Nanobody mutations at the surface of an iron-molybdenum cofactor biosynthesis protein

The starting design is a 121-residue nanobody whose three binding loops, CDR1 to CDR3, rest against a dinitrogenase iron-molybdenum cofactor biosynthesis protein from Candidatus Verstraetearchaeota. All structures and binding outcomes here are computed, and none has been measured.

Target sequence: MKLAIVTDDGVNVSKHFGRAPYYLVVEVEGSSIKEKRLVPKLGHGQFHHGAHQQESRGPHMGSDQKHRAIINPISDCQVVICGGMGMGAYQSLILNGIRPIITNIDRAEEAIDAYLNGRIEDHPELIH

Starting binder: QVQLVESGGGLVQAGGSLRLSCAASGFTFSVWRMEWYRQAPGKEREGVATLLYLGHGTRYADSVKGRFTISRDNAKNTVYLQMNSLKPEDTAVYYCNVYADPGSPILDEYWGQGTQVTVSA

The two are predicted to dock like this:
């Protein structure tokens, strides 16, 4: 299975799903970590740098298309761990078959260990 | 007790078709994902097809797009993999895999025992 941790720096869990520039993708077999990769993620601000994307004007093309583009690099992951996200992102992850976990754990490695040991807690009250 | 049982494997010539079945029992179905994986001799297990939560879509490995179709029959608690235009490269043990939501943040992961598919030239 694969876990994705939303991160700004590869070390800490980001509290901002939309703006974070990376996923830390962790491949596990049983409870053993097989591989870790830092994977680029489209952030909300990166849509300002794409003149192509700024010219998109359909009223229904906004958040759903942005969420699909943001989620696509982790489409093979079963779980995503973040410190906070908006309801739209949360629902988009679910619809794409990715279990969102909202954690108050600050360190990515600690959050991974908490998941693998069955001790991670979900904090959906932190959806903004 | 949760059980996944694959069936429908066998020997087939290149260009042929098979339909794999994965019968699931012992679930109270809060299923998150249902997937088919395969493992060829000397290779790592790889994802083949995914049925997303609540049936909101399907995903396929690039190597099988247009040839394989994942589907389900909720009344029978059964997932199917229709495999058409089979190639020797599709030779593998095929596994059914389910991620279920047990009411905790950690997904429960279940695997079947596998079914052999052999495609001869």
């Amino acid at each position: 299975m694969k876990l994705a941790i939303v991160t700004d720096d590869g070390v800490n869990v980001s509290k901002h799903f939309g703006r974070a520039p990376y996923y830390l993708v962790v491949e596990v077999e049983g409870s053993s970590i097989k591989e870790k990769r830092l994977v680029p993620k489209l952030g909300h601000g990166q849509f300002h740098h794409g003149a192509h994307q700024q010219e998109s004007r359909g009223p229904h093309m906004g958040s759903d298309q942005k969420h699909r583009a943001i989620i696509n690099p982790i489409s093979d992951c079963q779980v995503v761990i973040c410190g906070g996200m908006g309801m739209g992102a949360y629902q988009s992850l679910i619809l794409n078959g990715i279990r969102p976990i909202i954690t108050n754990i600050d360190r990515a490695e600690e959050a991974i260990d908490a998941y693998l040991n069955g001790r991670i807690e979900d904090h959906p009250e932190l959806i903004h | 007790q949760v059980q996944l049982v694959e069936s429908g494997g066998g020997l087939v010539q290149a260009g042929g078709s098979l339909r794999l079945s994965c019968a699931a029992s012992g679930f109270t179905f809060s299923v998150w994902r249902m997937e088919w994986y395969r493992q060829a001799p000397g290779k790592e297990r790889e994802g083949v097809a995914t049925l997303l939560y609540l049936g909101h879509g399907t995903r396929y490995a690039d190597s099988v797009k247009g040839r394989f179709t994942i589907s389900r029959d909720n009344a029978k608690n059964t997932v199917y993999l229709q495999m058409n235009s089979l190639k020797p490269e599709d030779t593998a043990v095929y596994y059914c895999n389910v991620y279920a939501d047990p009411g905790s943040p950690i997904l429960d992961e279940y695997w079947g025992q596998g079914t052999q598919v052999t495609v001869s030239a």

Numbering runs sequentially along each chain, without an antibody scheme. In CDR1, binder Trp32 lies across target Ile94 and Gly97 through Pro100, while binder Arg33 hydrogen-bonds to the target backbone. CDR2 meets the target helix at Ile94 through Asn96. In CDR3, binder Tyr99 touches target Met1 and Gln78, binder Asp101 forms a salt bridge with target Arg99, and binder Pro105 through Leu107 cover neighboring strands and loops.

Is the S104G variant's predicted binding stronger or weaker? Stronger, and it becomes the parent sequence, the design on which the next round builds. Either residue only grazes target Arg99, and binder Trp32 loses a hydrogen bond to target Gly97, so the contacts do not explain the gain.

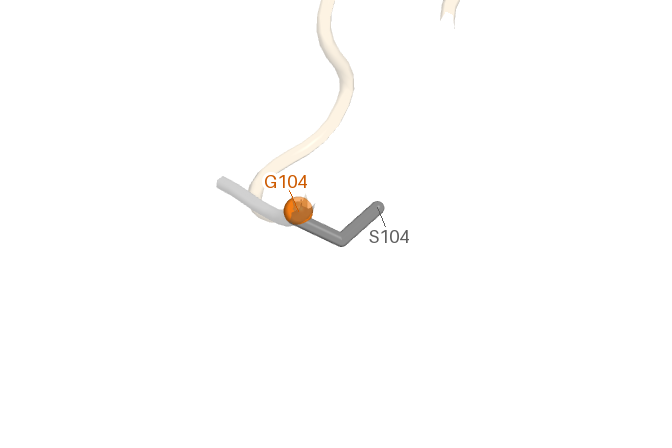
Close-up of S104G, old side chain gray and new orange, with no target residue (blue in close-ups) near enough to draw. The close-ups each come from a single predicted structure, whose polar contacts are dashed; the description keeps to bonds found in a majority of the models.

Are Y99N, I106V and L107M together expected to enhance binding? No, they reduce it, and the parent sequence stays. Binder Asn99 gives up target Met1, binder Met107 gives up target Gln78, and valine keeps the hold on target Tyr115 and Gly118. Lost packing may matter, but no single mutation can be blamed.

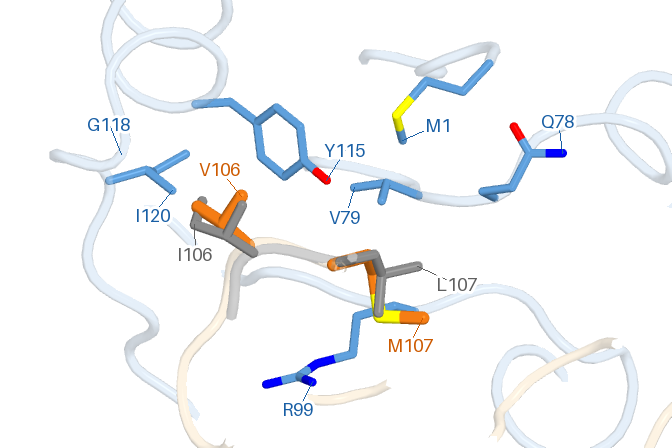
L107M and I106V beside target Gln78, Val79, Arg99, Tyr115 and Gly118.

Would the modelled binder bind better or worse after Y99N alone? Neither, it should be similar, so the parent sequence stands. The shorter asparagine still reaches target Gln78 but misses Met1. Binder Arg33 and Glu35 gain contacts with that glutamine, which may compensate.

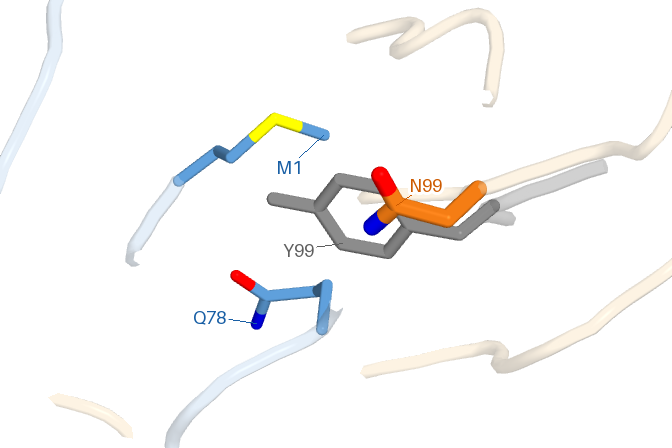
Y99N beside target Met1 and Gln78.

Which word fits predicted binding with L107M alone, stronger or weaker? Much weaker, and the mutation is dropped. Leucine nestles against target Gln78, Val79 and Arg99, with a backbone hydrogen bond to Tyr115. With the more flexible methionine, the binder cannot be placed reliably. Methionine did find a place in the earlier triple variant, so its fit may depend on its neighbors.

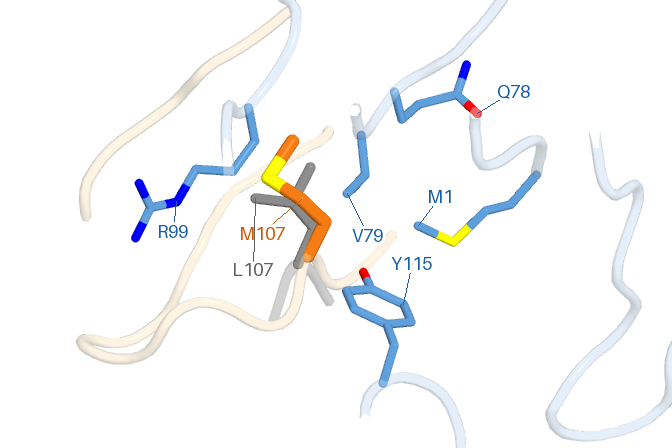
L107M among target Met1, Gln78, Val79, Arg99 and Tyr115.

Does combining Y53R, P105F and L107Q enhance predicted binding? No, it reduces it sharply, and none is kept. In the parent sequence, the tyrosine touches target Ile94, the proline target Ile101 and Ile120, and the leucine target Val79. No dependable bound structure emerges, perhaps because charge, bulk and polarity disturb these hydrophobic contacts.

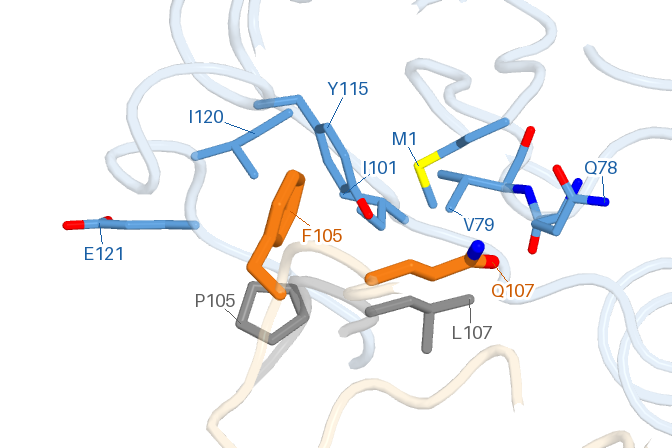
P105F and L107Q laid onto the parent's pose, near target Val79, Ile101, Tyr115 and Ile120.

Should the binder bind better or worse after L52I, Y99T and I106M? Neither, the prediction is similar, and the parent sequence remains. Binder Ile52, in CDR2, adds target Gly97 to its Asn96 contact, threonine only brushes target Gln78, and methionine retains target Tyr115 and Gly118. Gains and losses may cancel.

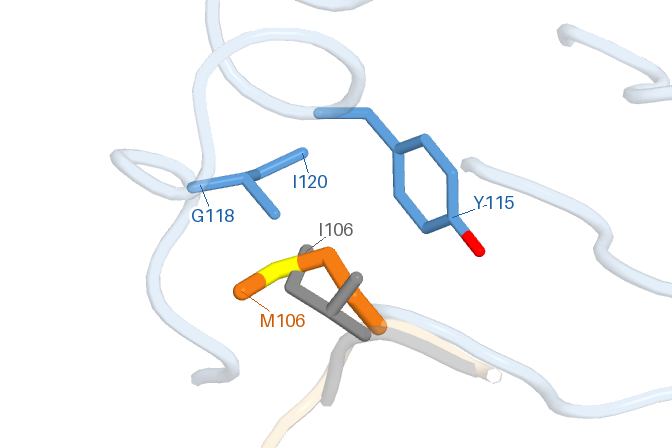
I106M beside target Tyr115, Gly118 and Ile120.

Is computed binding stronger or weaker with P102S? Stronger, and serine joins the parent sequence. Neither residue makes lasting contact with the target. However, the backbone of binder Gly104 gains a hydrogen bond to target Arg99, while binder Asp101 loses its salt bridge. Removing proline's constraint may let CDR3 settle differently.

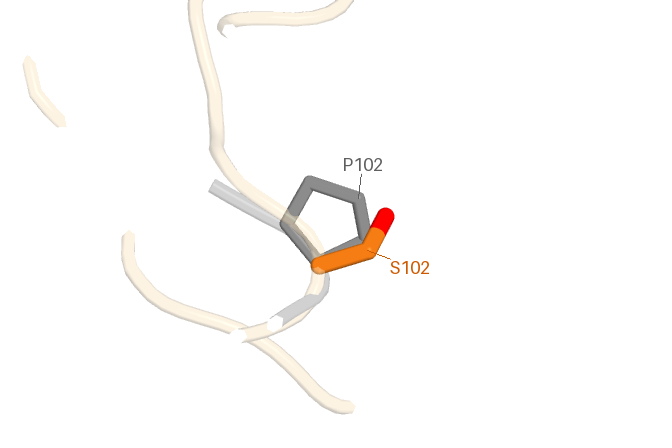
P102S, with no target residue near enough to draw.

Does the variant with F29G and Y99N enhance predicted binding? Yes, and both mutations carry forward. Binder position 29, in CDR1, has no stable target contact before or after, and asparagine again keeps target Gln78 while losing Met1. Since Y99N was neutral earlier, F29G may help indirectly, but this round does not isolate it.

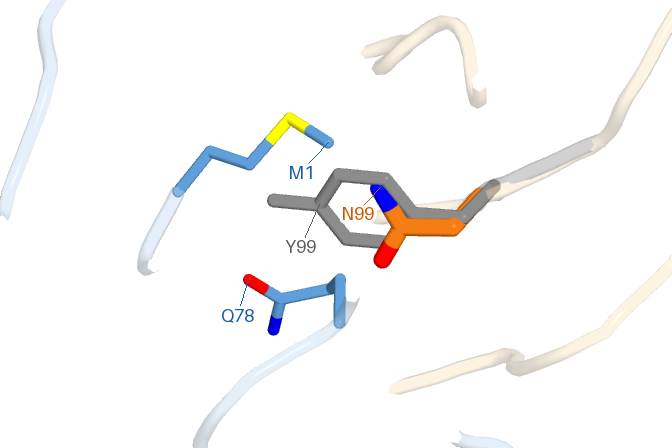
Y99N with target Met1 and Gln78.

Would modelled binding be better or worse after N99H and L107S? Far worse, so the parent sequence is retained. The variant finds no trustworthy placement. Both original residues touch target Gln78, and small, polar serine probably cannot replace leucine against target Val79 and Arg99, though histidine may share the blame.

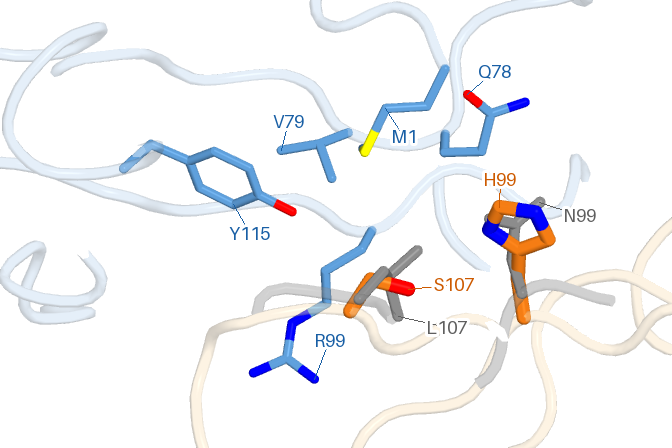
L107S and N99H near target Met1, Gln78, Val79, Arg99 and Tyr115.

On the current parent sequence, is L107M's predicted binding stronger or weaker? Neither, it is about equal, and leucine stays. Methionine trades target Val79 for Met1 and preserves the backbone bond to target Tyr115. The contrast with its earlier result shows how much a mutation can depend on the surrounding sequence.

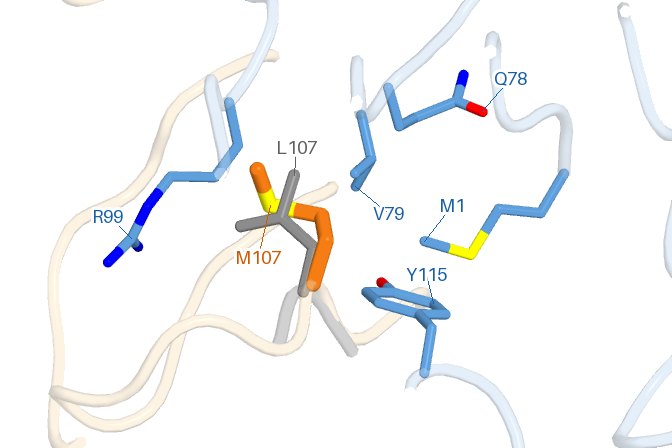
L107M beside target Met1, Gln78, Val79, Arg99 and Tyr115.

Is L52W expected to enhance binding? No, it greatly reduces it and is discarded. Binder Leu52 rests against target Asn96 at the end of the helix. The variant has no reliable bound arrangement, suggesting that tryptophan's double ring is too large for this spot.

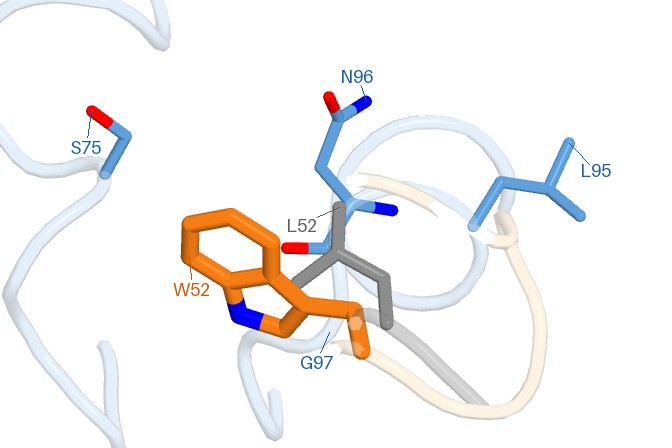
L52W near target Ser75, Leu95, Asn96 and Gly97.

Would the binder bind better or worse after P105F, I106L and E109P? Far worse, by prediction, and the parent sequence holds. Beforehand, binder Pro105 covers target Ile101 and Ile120, binder Ile106 meets target Tyr115 and Gly118, and binder Glu109 touches target Met1. Afterward the binder's position is uncertain, as in the earlier round with P105F. Phenylalanine may be too bulky, or the new proline may distort CDR3.

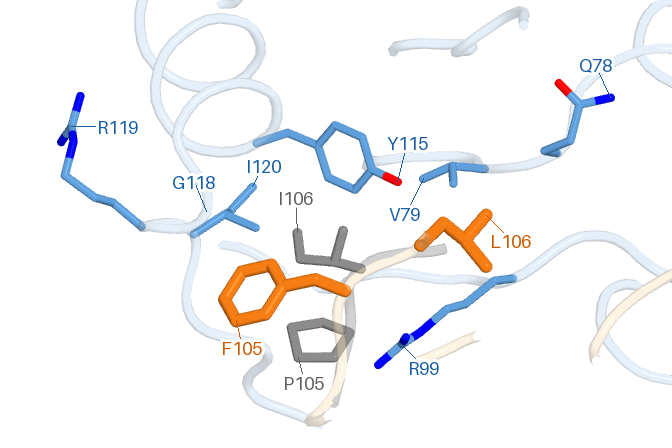
P105F and I106L near target Arg99, Tyr115, Gly118 and Ile120.

Is computed binding stronger or weaker with L54Y, N99Q and P105M? Much weaker, and all three are set aside. Tyrosine keeps the CDR2 contact with target Ile94, and glutamine adds a hydrogen bond to target Gln78. Binder Met105 leaves target Ile120 but gains Arg99 and Asp122. These contacts do not readily explain the drop, although losing proline's rigid ring may contribute.

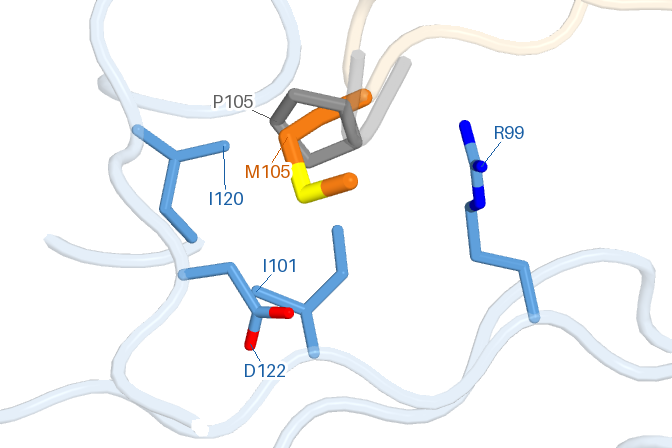
P105M beside target Arg99, Ile101, Ile120 and Asp122.

Do L54I, N99Y and L107M together enhance predicted binding? Yes, and the variant becomes the parent sequence. Isoleucine stays against target Ile94, and the restored tyrosine reaches target Met1 as well as Gln78. Binder Met107 also gains target Met1 while leaving Val79 and Arg99, and binder Asp101 regains its salt bridge. Shared packing around target Met1 may help, but no one mutation can take the credit.

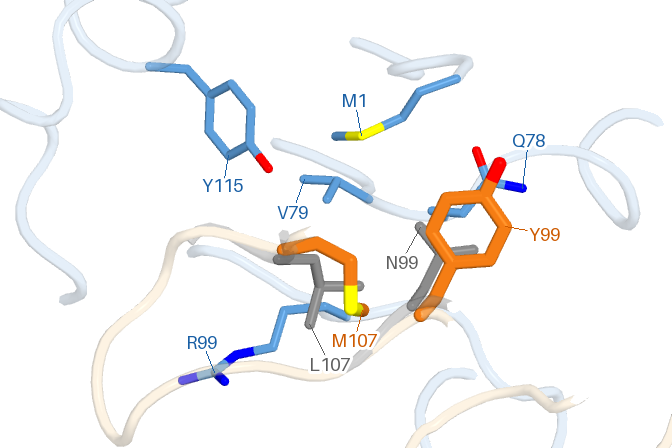
L107M and N99Y beside target Met1, Gln78, Val79, Arg99 and Tyr115.

Would modelled binding be better or worse after G55W? Far worse, so glycine stays. In CDR2, it only skims target Leu95, whereas tryptophan presses against it. That added contact does not account for the loss. The loop may need glycine's small size or backbone freedom.

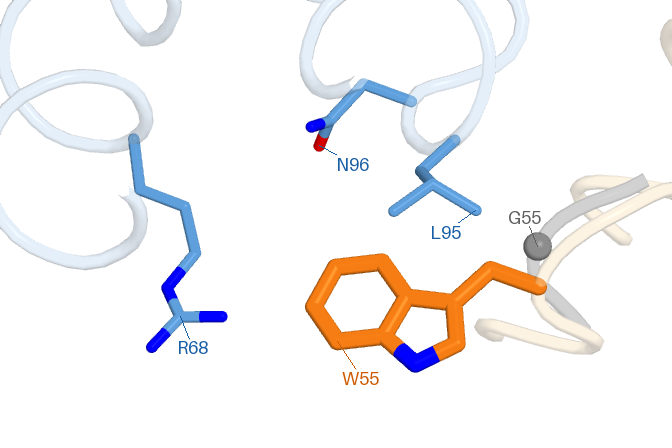
G55W near target Arg68, Leu95 and Asn96.

Is the L52M variant's expected binding stronger or weaker? Weaker, and the parent sequence is unchanged. Methionine keeps target Asn96 and adds Gly97, but binder Arg59 loses its hydrogen bond to the backbone of target Ser75. Alongside the isoleucine and tryptophan variants, this suggests that a compact, branched side chain suits the site.

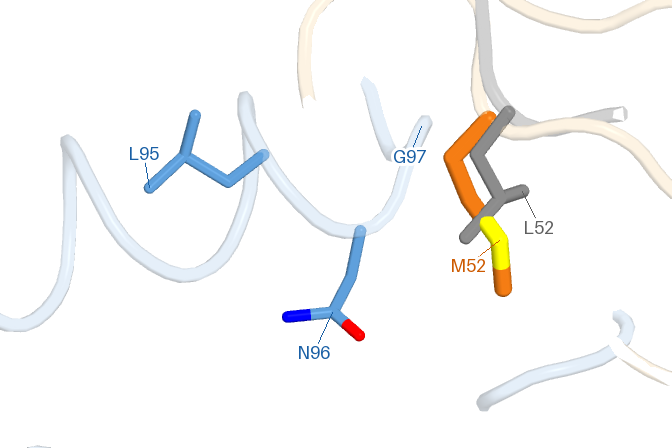
L52M beside target Leu95, Asn96 and Gly97.

Does Y99A enhance predicted binding? No, it reduces it greatly, and tyrosine is kept. Alanine loses both target Met1 and Gln78, and the binder sits differently. Asparagine and threonine, tolerated in earlier variants, kept at least a light touch on Gln78, so alanine may simply be too short.

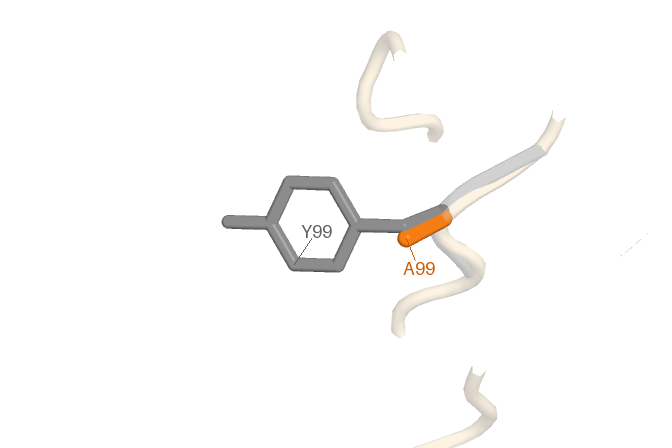
Y99A, with the parent laid onto the variant's pose and no target residue near enough to draw.

Would the binder bind better or worse after P105T? Worse, as computed, and proline remains. Threonine hydrogen-bonds to the backbone of target Ile120 and touches Asp122, but gives up proline's packing against target Ile101 and Ile120. The polar bond apparently does not repay the loss of the rigid, nonpolar ring.

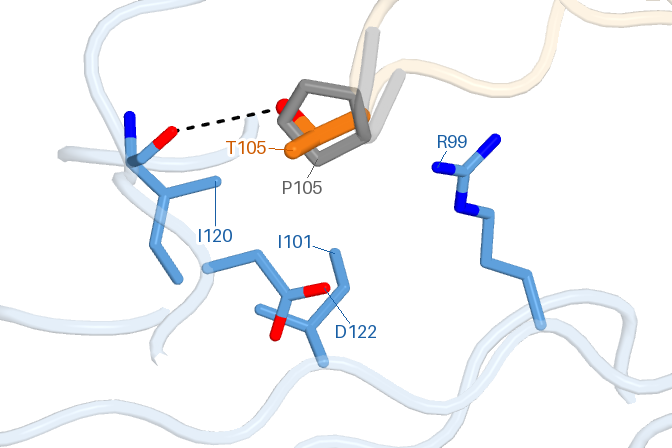
P105T beside target Arg99, Ile101, Ile120 and Asp122.

The best design overall comes from the round with L54I, N99Y and L107M. It differs from the start by F29G, L54I, P102S, S104G and L107M, and is predicted to bind far better, with a confidently modelled interface.

Final binder: QVQLVESGGGLVQAGGSLRLSCAASGFTGSVWRMEWYRQAPGKEREGVATLLYIGHGTRYADSVKGRFTISRDNAKNTVYLQMNSLKPEDTAVYYCNVYADSGGPIMDEYWGQGTQVTVSA

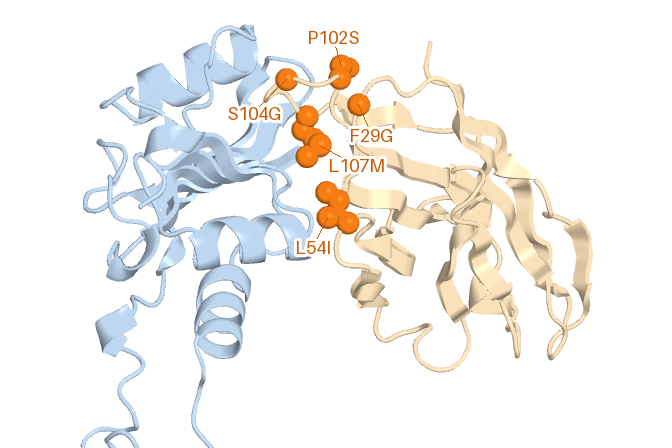
The whole final complex, target pale blue and binder pale orange, with side chains that differ from the start as orange spheres.

The predictions favor a binder that lays aromatic Trp32 across target Ile94 and Gly97 through Pro100, bonds to the target backbone through Arg33 and Arg59, and pairs Asp101 with target Arg99, although these four binder positions were never varied. Against the target helix, they favor branched hydrophobic side chains at binder positions 52 and 54, and glycine at 55.

In CDR3, they favor serine at 102, glycine at 104 and proline at 105, followed by a hydrophobic residue at 106 against target Tyr115. Binder position 99 does best when it reaches target Gln78, as tyrosine and asparagine do, and position 107 suits leucine or, in some sequences, methionine. The predictions argue against tryptophan at 52 or 55, methionine at 52, alanine at 99 and replacing Pro105. Polar residues at 107 also look unfavorable, though they appear only alongside other mutations.